Interviewer: Our target is arsenate reductase from Rhodospirillales bacterium, in a sequence that may be one domain of it.
Target: MIKIYGLKNCDTCRKAMKWLENEKIDYLFHDFRKNELSGDTIINWIEKVSSEQLLNRRGTTWRNLSENEKGLVVSDRIVDLLIKYPSLIKRPVFIFEKNILVGFKEDTQNILKNFRRIV
Starting nanobody, numbered sequentially along the chain: EVQLVESGGGLVQPGGSLRLSCAASGRIDNYFAMGWYRQAPGKGRELVAGIDKTEEYKGYADSVKGRFTISRDNAKNTLYLQMNSLRPEDTAVYYCAFFVIIREGGIRGLLIYWGQGTLVTVSS

Predicted complex (target, then binder):
């Protein structure tokens, strides 16, 4: 079972879910806003993919942060910041077994197809 | 146990420069970021500069942006802070920090390894 985290109204998340359905890949969707993210979950993601790969610096939420607030991403307060502003997390986030993938790109699609074939 | 040792502090005139170093005495496997913090007398400890593990992001407090530069040497496991155009308000004890992810009994947490601190005094 693949878990996908994101925002239900996000175009990339909608494309990912439609693609999974067309590929006949079972998934469970978790909305960042509907299902409160735990600190443990965020720490696990940082550990597996790095904070750099996880952060969404392209949106208005990032641009509206002060420089001091932006600095929290390289501190012990990063988890608090991401819980407060989930839109700072790149989406979708795919979780299957011990793997975490961030974003919906051709590389991600190939990995998800091959995971169903490789045990 | 990992220990962090800062060096490079001292007395300097306004407009001067100092370079701080922070060396780790052991292997740190699960860090995701490093940084420099400072604490002036009677004040709380504040972030000065931070750098992520990949070095693709460097963040600075507004008060030091353009004057201070954070960098690291991966081979020596050493963190640096180049401080230029120093001002009296930069006077503080400077601490390096490594931000580490730990696991105990299936519970994940964040741990901070702090150095002992190095005093920087900027005085005319």
């Amino acid at each position: 079972m693949i878990k996908i985290y994101g925002l239900k109204n996000c175009d990339t998340c909608r494309k990912a879910m439609k693609w999974l359905e067309n590929e006949k890949i079972d998934y469970l969707f978790h909305d960042f806003r509907k299902n409160e993210l735990s600190g443990d979950t965020i720490i696990n993601w940082i550990e597996k993919v790095s904070s750099e790969q996880l952060l969404n610096r392209r949106g208005t939420t990032w641009r509206n942060l002060s420089e001091n607030e932006k600095g929290l991403v390289v501190s012990d307060r990063i988890v608090d910041l991401l819980i407060k502003y989930p839109s700072l997390i790149k989406r979708p986030v795919f979780i299957f077994e011990k793997n975490i993938l961030v974003g919906f790109k051709e590389d991600t699609q190939n990995i998800l197809k091959n995971f169903r074939r490789i045990v | 146990e990992v220990q962090l040792v800062e060096s490079g502090g001292g007395l300097v005139q306004p407009g001067g420069s100092l370079r701080l170093s922070c060396a780790a005495s052991g292997r740190i496997d699960n860090y995701f970021a490093m940084g420099w913090y400072r604490q002036a007398p009677g004040k709380g400890r504040e972030l000065v500069a931070g750098i992520d593990k990949t070095e693709e992001y460097k963040g600075y407090a507004d008060s030091v942006k353009g004057r201070f530069t954070i960098s690291r040497d991966n081979a020596k496991n050493t963190l640096y802070l180049q401080m230029n155009s120093l001002r009296p308000e930069d006077t503080a004890v400077y601490y390096c920090a490594f931000f580490v992810i730990i696991r105990e009994g299936g519970i994940r947490g964040l741990l901070i390894y702090w150095g002992q601190g190095t005093l920087v005094t900027v005085s005319s």

Designer: Structures and outcomes alike come from computation, not measurement, so every effect on binding we discuss is a prediction.

Interviewer: The first round makes one replacement, D52R, in the binder's CDR2 loop. What does swapping a negative side chain for a longer, positive one do?

Designer: It comes out behind in the prediction, so the starting design remains the reference. The model offers no trustworthy pose for either version, so we can't say what D52 touches or what R52 disturbs. The reversed charge may matter, but that is only a guess.

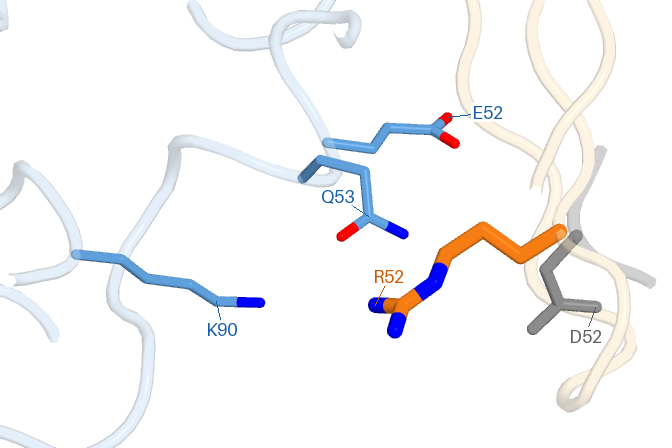
D52R in close-up, old side chain gray, new one orange and target residues E52, Q53 and K90 blue, with the old binder laid onto the new pose. In every panel, a dashed line is a polar contact in that particular model; the text counts only contacts that most of the models share.

Interviewer: The next round has two replacements in CDR3, I107L and G109T. The first keeps a greasy side chain; the second adds a side chain where glycine has none. How does the pair do?

Designer: The pair comes out behind, and the reference stands. With no reliable pose before or after, the contacts explain nothing. Because the two changes arrive together, neither can be blamed on its own.

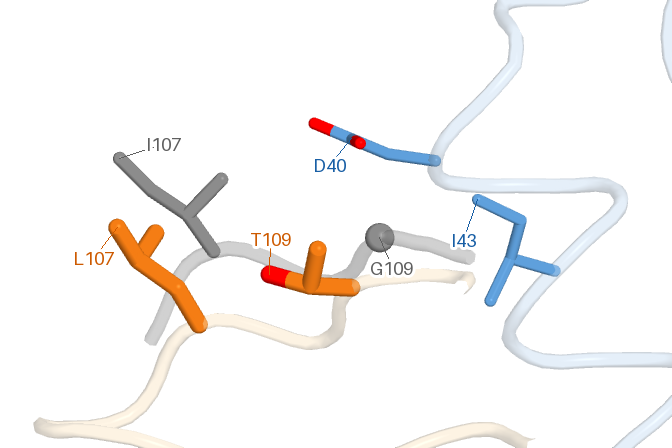
I107L and G109T in close-up, with target residues D40 and I43.

Interviewer: Now R108K, also in CDR3. Both side chains are positively charged. Is lysine an adequate stand-in?

Designer: Not by this prediction: R108K comes out behind and is dropped. The positive charge is kept, so charge alone is probably not all that arginine offers here. The poses are too uncertain to show what else is lost.

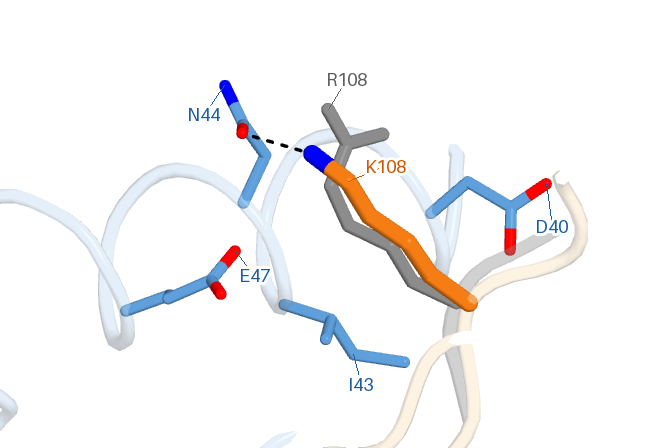
R108K in close-up, with target residues D40, I43, N44 and E47.

Interviewer: The following round pairs F99D with G109K, both in CDR3. An aromatic side chain becomes a negative one, and a glycine becomes a long, positive lysine. What happens?

Designer: Together they come out behind the reference, which is unchanged. Two new charges enter the loop, and either could be unwelcome, but the round doesn't separate them. Again, there is no dependable pose to consult.

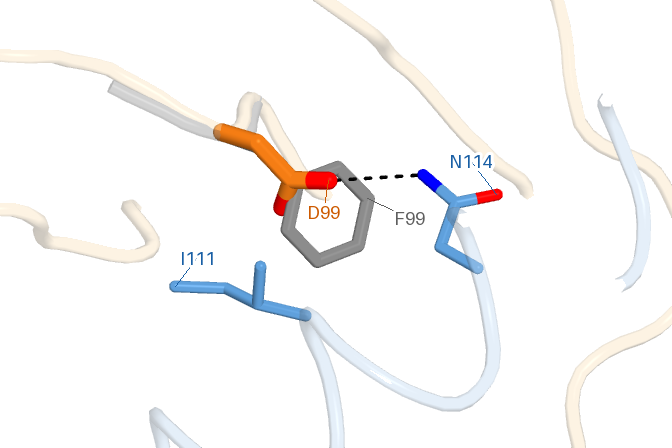
F99D in close-up, from the round that also has G109K, with target residues I111 and N114 and the old binder laid onto the new pose.

Interviewer: In CDR1, the round is A33P. Both residues are small, but proline restricts the backbone. Does the loop accept it?

Designer: A33P falls behind in the prediction, and A33 stays. Proline's rigidity may be the problem, though without a credible pose on either side that remains an inference from its chemistry.

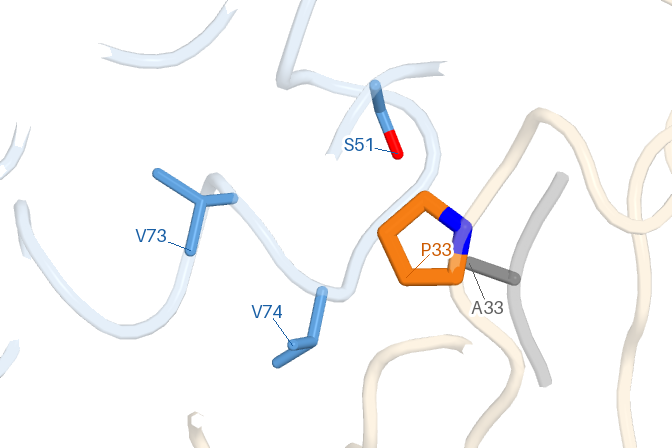
A33P in close-up, with target residues S51, V73 and V74.

Interviewer: Next come E56S in CDR2 and F99H in CDR3, made together. One removes a negative charge; the other trades a greasy ring for a polar one. Where does that leave the design?

Designer: It comes out ahead, and both replacements are carried forward in a new reference. The old contacts are unknown, but the new ones can be read. S56 rests against the target's E52 and hydrogen-bonds to its R57. H99 lies against S75 and D76, and its side chain hydrogen-bonds to the backbone of V74 and D76. Polar side chains seem to suit these spots, but the gain belongs to the pair.

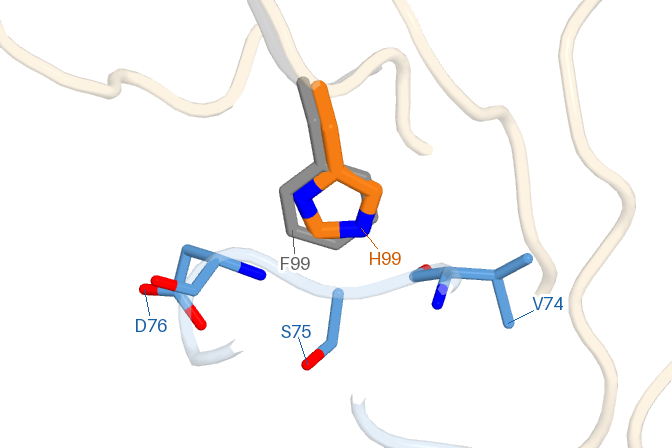
F99H in close-up, from the round that also has E56S, with target residues V74, S75 and D76.

Interviewer: I112V trims a CDR3 side chain slightly while keeping it greasy. Does the small difference register?

Designer: The two are level in the prediction, so I112 stays. Isoleucine sits against the target's D76, and valine does the same. Their similar size and character probably explain the tie.

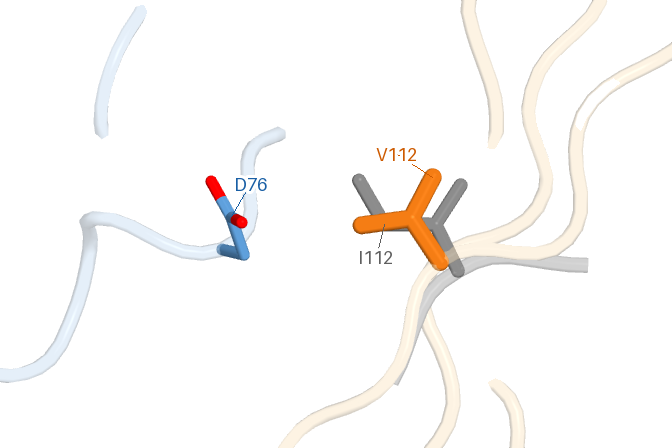
I112V in close-up, with target residue D76.

Interviewer: Then Y57T in CDR2, which gives up an aromatic ring for a small polar side chain. What is the result?

Designer: Y57T comes out far behind, and Y57 is kept. In the reference, the tyrosine lies against the target's W62, K70, V73 and V74, and its side chain hydrogen-bonds to the backbone of K70. With threonine, the model no longer settles on a believable pose. Threonine is probably too small to replace the ring's broad contact.

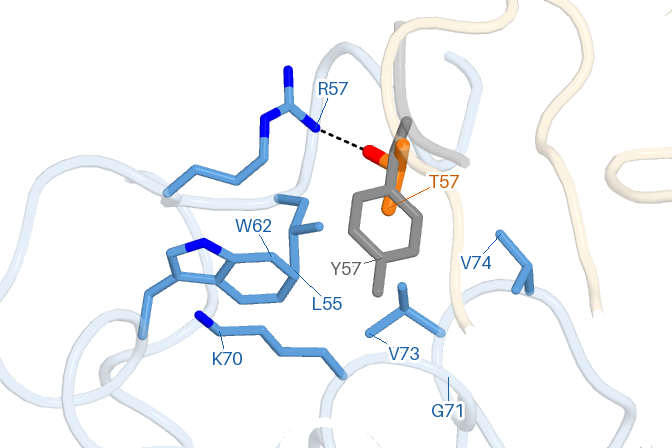
Y57T in close-up, with target residues L55, R57, W62, K70, G71, V73 and V74.

Interviewer: Back to position 112, now with I112M. Methionine is also greasy, but longer and more flexible. Does it fit?

Designer: Methionine comes out behind, and the reference keeps I112. The isoleucine's contact with D76 can't be traced in the variant, whose pose isn't reliable. The extra length may be awkward beside D76, since the shorter valine holds level.

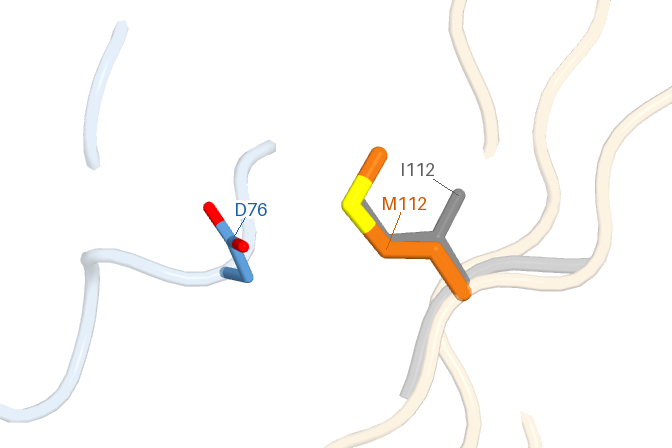
I112M in close-up, with target residue D76.

Interviewer: This round combines A33V in CDR1 with D52R in CDR2: a slightly larger greasy side chain and a reversed charge. How do they fare?

Designer: The combination lands far behind and is not adopted. In the reference, A33 nestles against the target's V74, while D52 only grazes S51, E52, R57 and V74. Neither set of contacts can be confirmed afterwards. D52R also trailed alone, against the starting design, so it may contribute here, but A33V's share is unknown.

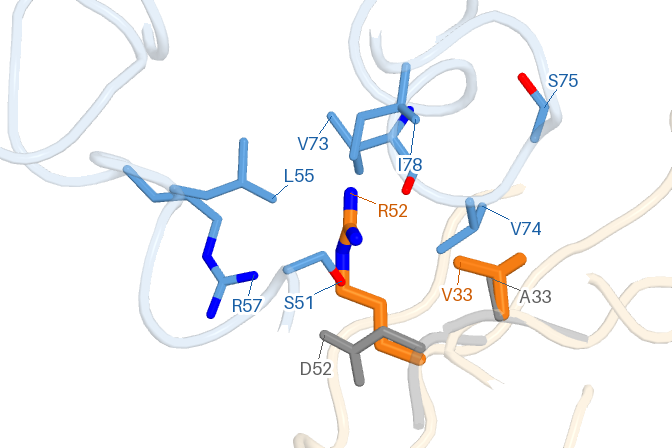
A33V and D52R in close-up, with target residues S51, L55, R57, V73, V74, S75 and I78 and the variant laid onto the earlier design's pose.

Interviewer: R108L keeps some bulk at that CDR3 position but removes the charge. Does the greasy contact suffice?

Designer: It does not: R108L comes out behind, and R108 remains. The arginine makes salt bridges with the target's D40 and E47, hydrogen-bonds to N44, and rests on I43 and N44. Its backbone also hydrogen-bonds to D40. Leucine retains only the contact with I43 and N44. An uncharged side chain can't pair with those acids, which likely accounts for the loss.

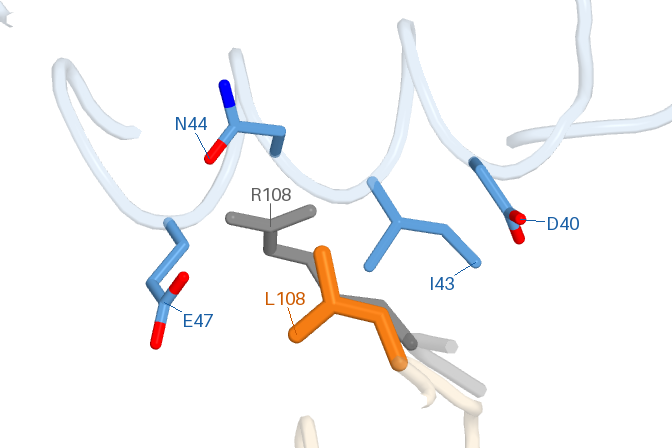
R108L in close-up, with target residues D40, I43, N44 and E47.

Interviewer: At position 57 again, Y57D puts a negative charge where the ring was. What does the prediction say?

Designer: Y57D comes out far behind, so the tyrosine stays. The contacts at stake are the same: W62, K70, V73 and V74, plus the bond to K70's backbone. The aspartate variant has no pose worth trusting. Like threonine, aspartate lacks an aromatic ring, which is the likeliest common reason.

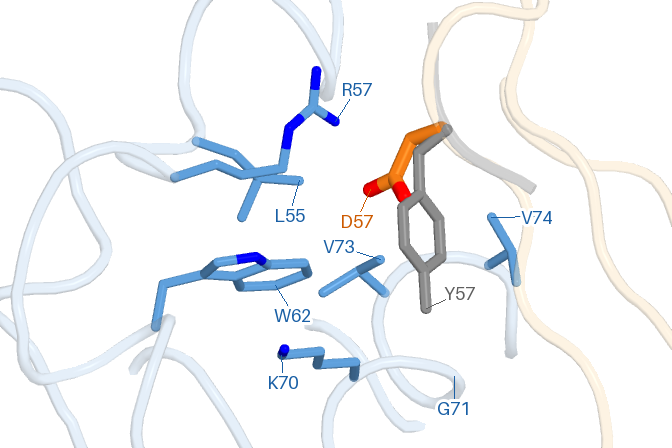
Y57D in close-up, with target residues L55, R57, W62, K70, G71, V73 and V74 and the variant laid onto the earlier design's pose.

Interviewer: I101W swaps a medium-sized greasy side chain in CDR3 for a large aromatic one. Is more surface better here?

Designer: Here the bigger side chain comes out far behind, and I101 is retained. Isoleucine sits against the target's I43 and E47, contacts that can't be confirmed once the tryptophan is in. Its bulk is probably too much for this spot.

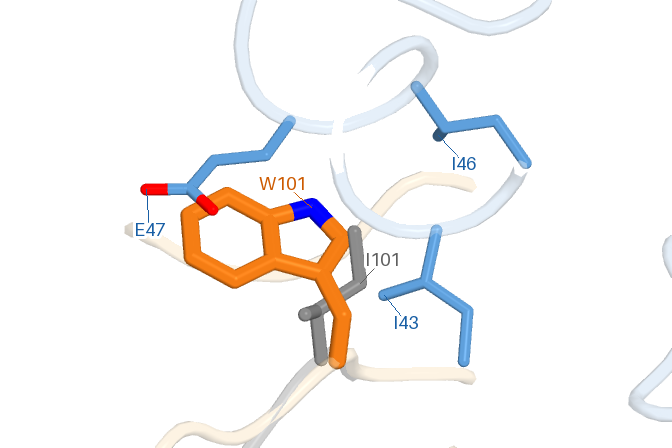
I101W in close-up, with target residues I43, I46 and E47.

Interviewer: L111K, still in CDR3, turns a greasy side chain into a positive one. What changes?

Designer: L111K comes out ahead and becomes part of the reference. Yet neither L111 nor K111 holds a lasting contact with the target, so the contacts don't explain the gain.

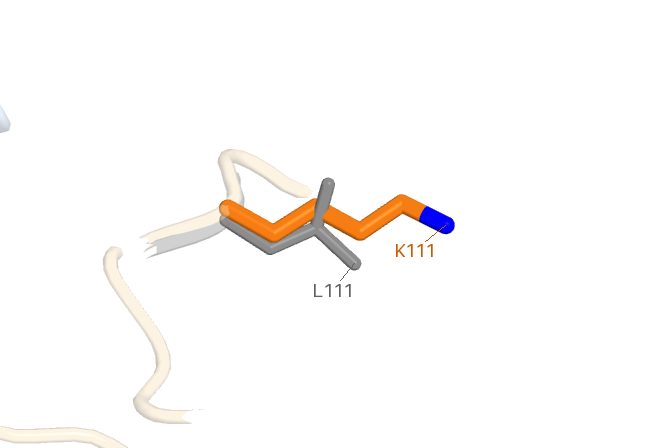
L111K in close-up, with no target residue near enough to be drawn.

Interviewer: Position 112 returns with I112T, close to valine in size but polar. How does it compare?

Designer: Threonine comes out ahead and is carried forward. I112 merely rested against D76, whereas T112 hydrogen-bonds to it. There are costs elsewhere: Y57 no longer lies against K70, and H99 loses its bond to the backbone of D76. A compact polar side chain beside an acidic one is a plausible reason for the net gain.

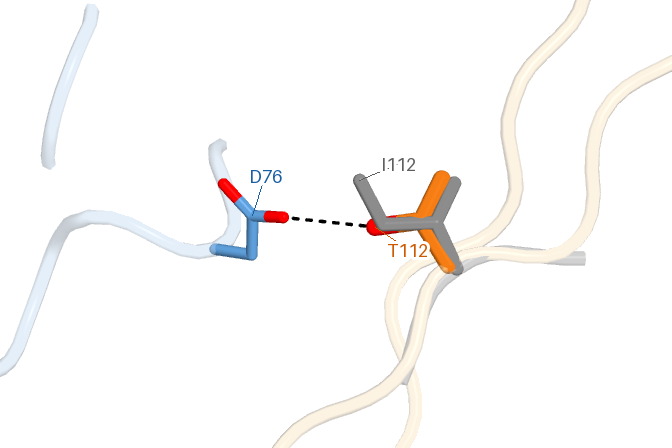
I112T in close-up, with target residue D76.

Interviewer: E55G strips a negative side chain from CDR2 altogether. Does the design miss it?

Designer: Apparently not: the two come out level, and E55 stays in the reference. Neither residue keeps any lasting contact with the target, which fits the absence of a change.

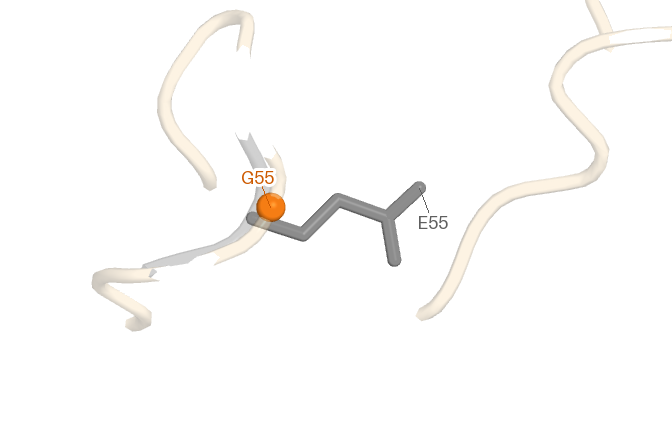
E55G in close-up, with no target residue near enough to be drawn.

Interviewer: G109T is now made alone. Can the loop take a threonine there?

Designer: On its own, G109T comes out far behind, and the glycine stays. Before and after, the residue just brushes the target's I43, so contacts don't account for the drop. Glycine's flexibility may be what the loop needs.

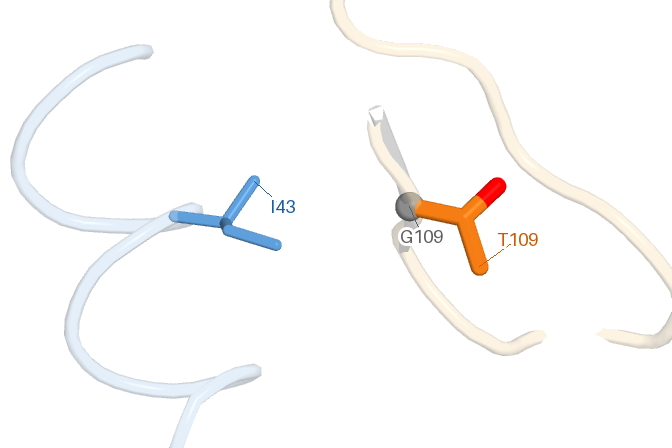
G109T in close-up, with target residue I43.

Interviewer: This round joins D52V in CDR2 to L110K in CDR3. A negative side chain becomes greasy, and a greasy one becomes positive. What follows?

Designer: The pair comes out far behind, so neither is kept. That's despite new contacts: V52 rests on E52, and K110 adds V79 and a side-chain bond to the backbone of D76 to L110's contacts with I43 and D76. F32 shifts from S75 to D76, and T112 loses its hydrogen bond to D76. That lost bond may matter, but the blame can't be divided.

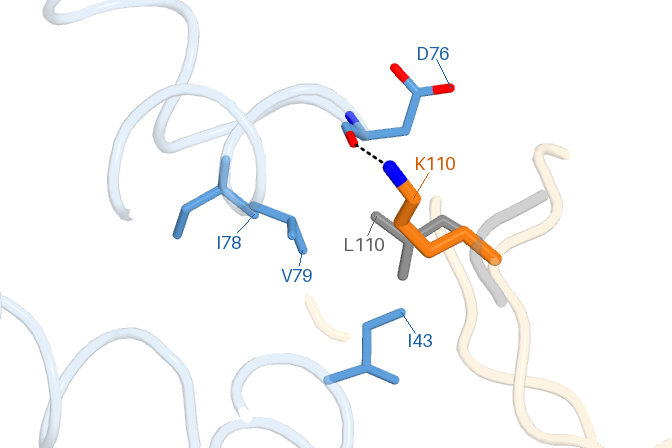
L110K in close-up, from the round that also has D52V, with target residues I43, D76, I78 and V79.

Interviewer: Which design stands at the end?

Designer: The reference with E56S, F99H, L111K and I112T. It comes out far ahead of the start in the prediction, with moderate confidence in its interface.
Final design: EVQLVESGGGLVQPGGSLRLSCAASGRIDNYFAMGWYRQAPGKGRELVAGIDKTESYKGYADSVKGRFTISRDNAKNTLYLQMNSLRPEDTAVYYCAFHVIIREGGIRGLKTYWGQGTLVTVSS

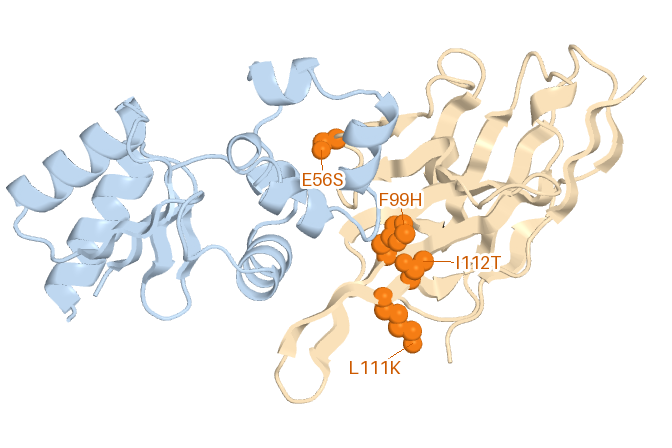
The whole final complex, target pale blue and binder pale orange, with the side chains that differ from the start as orange spheres.

Interviewer: So what does this target want from a binder?

Designer: The predictions favor an arginine at 108, facing the acidic D40 and E47; both lysine and leucine trail there. They favor an aromatic side chain at 57, against W62, V73 and V74, since threonine and aspartate both fall far behind. At 101, a medium-sized greasy side chain suits I43 and E47, and tryptophan looks too large.

Beside D76, position 112 favors something compact, best of all the polar threonine; valine only matches isoleucine, and methionine trails. Glycine is the safe choice at 109. At 33, keep the small alanine against V74: proline trails alone, while valine was tried only alongside D52R. Keep D52 too, as arginine trails there and valine appears only in a losing pair.

Serine at 56 and histidine at 99 are favored as a pair, with their separate shares unknown. L110 touches I43 and D76, but its lysine variant was never isolated. Lysine at 111 helps for reasons the contacts don't show, and 55 seems indifferent. Above all, avoid giving up the ring at 57, the arginine at 108 or the glycine at 109.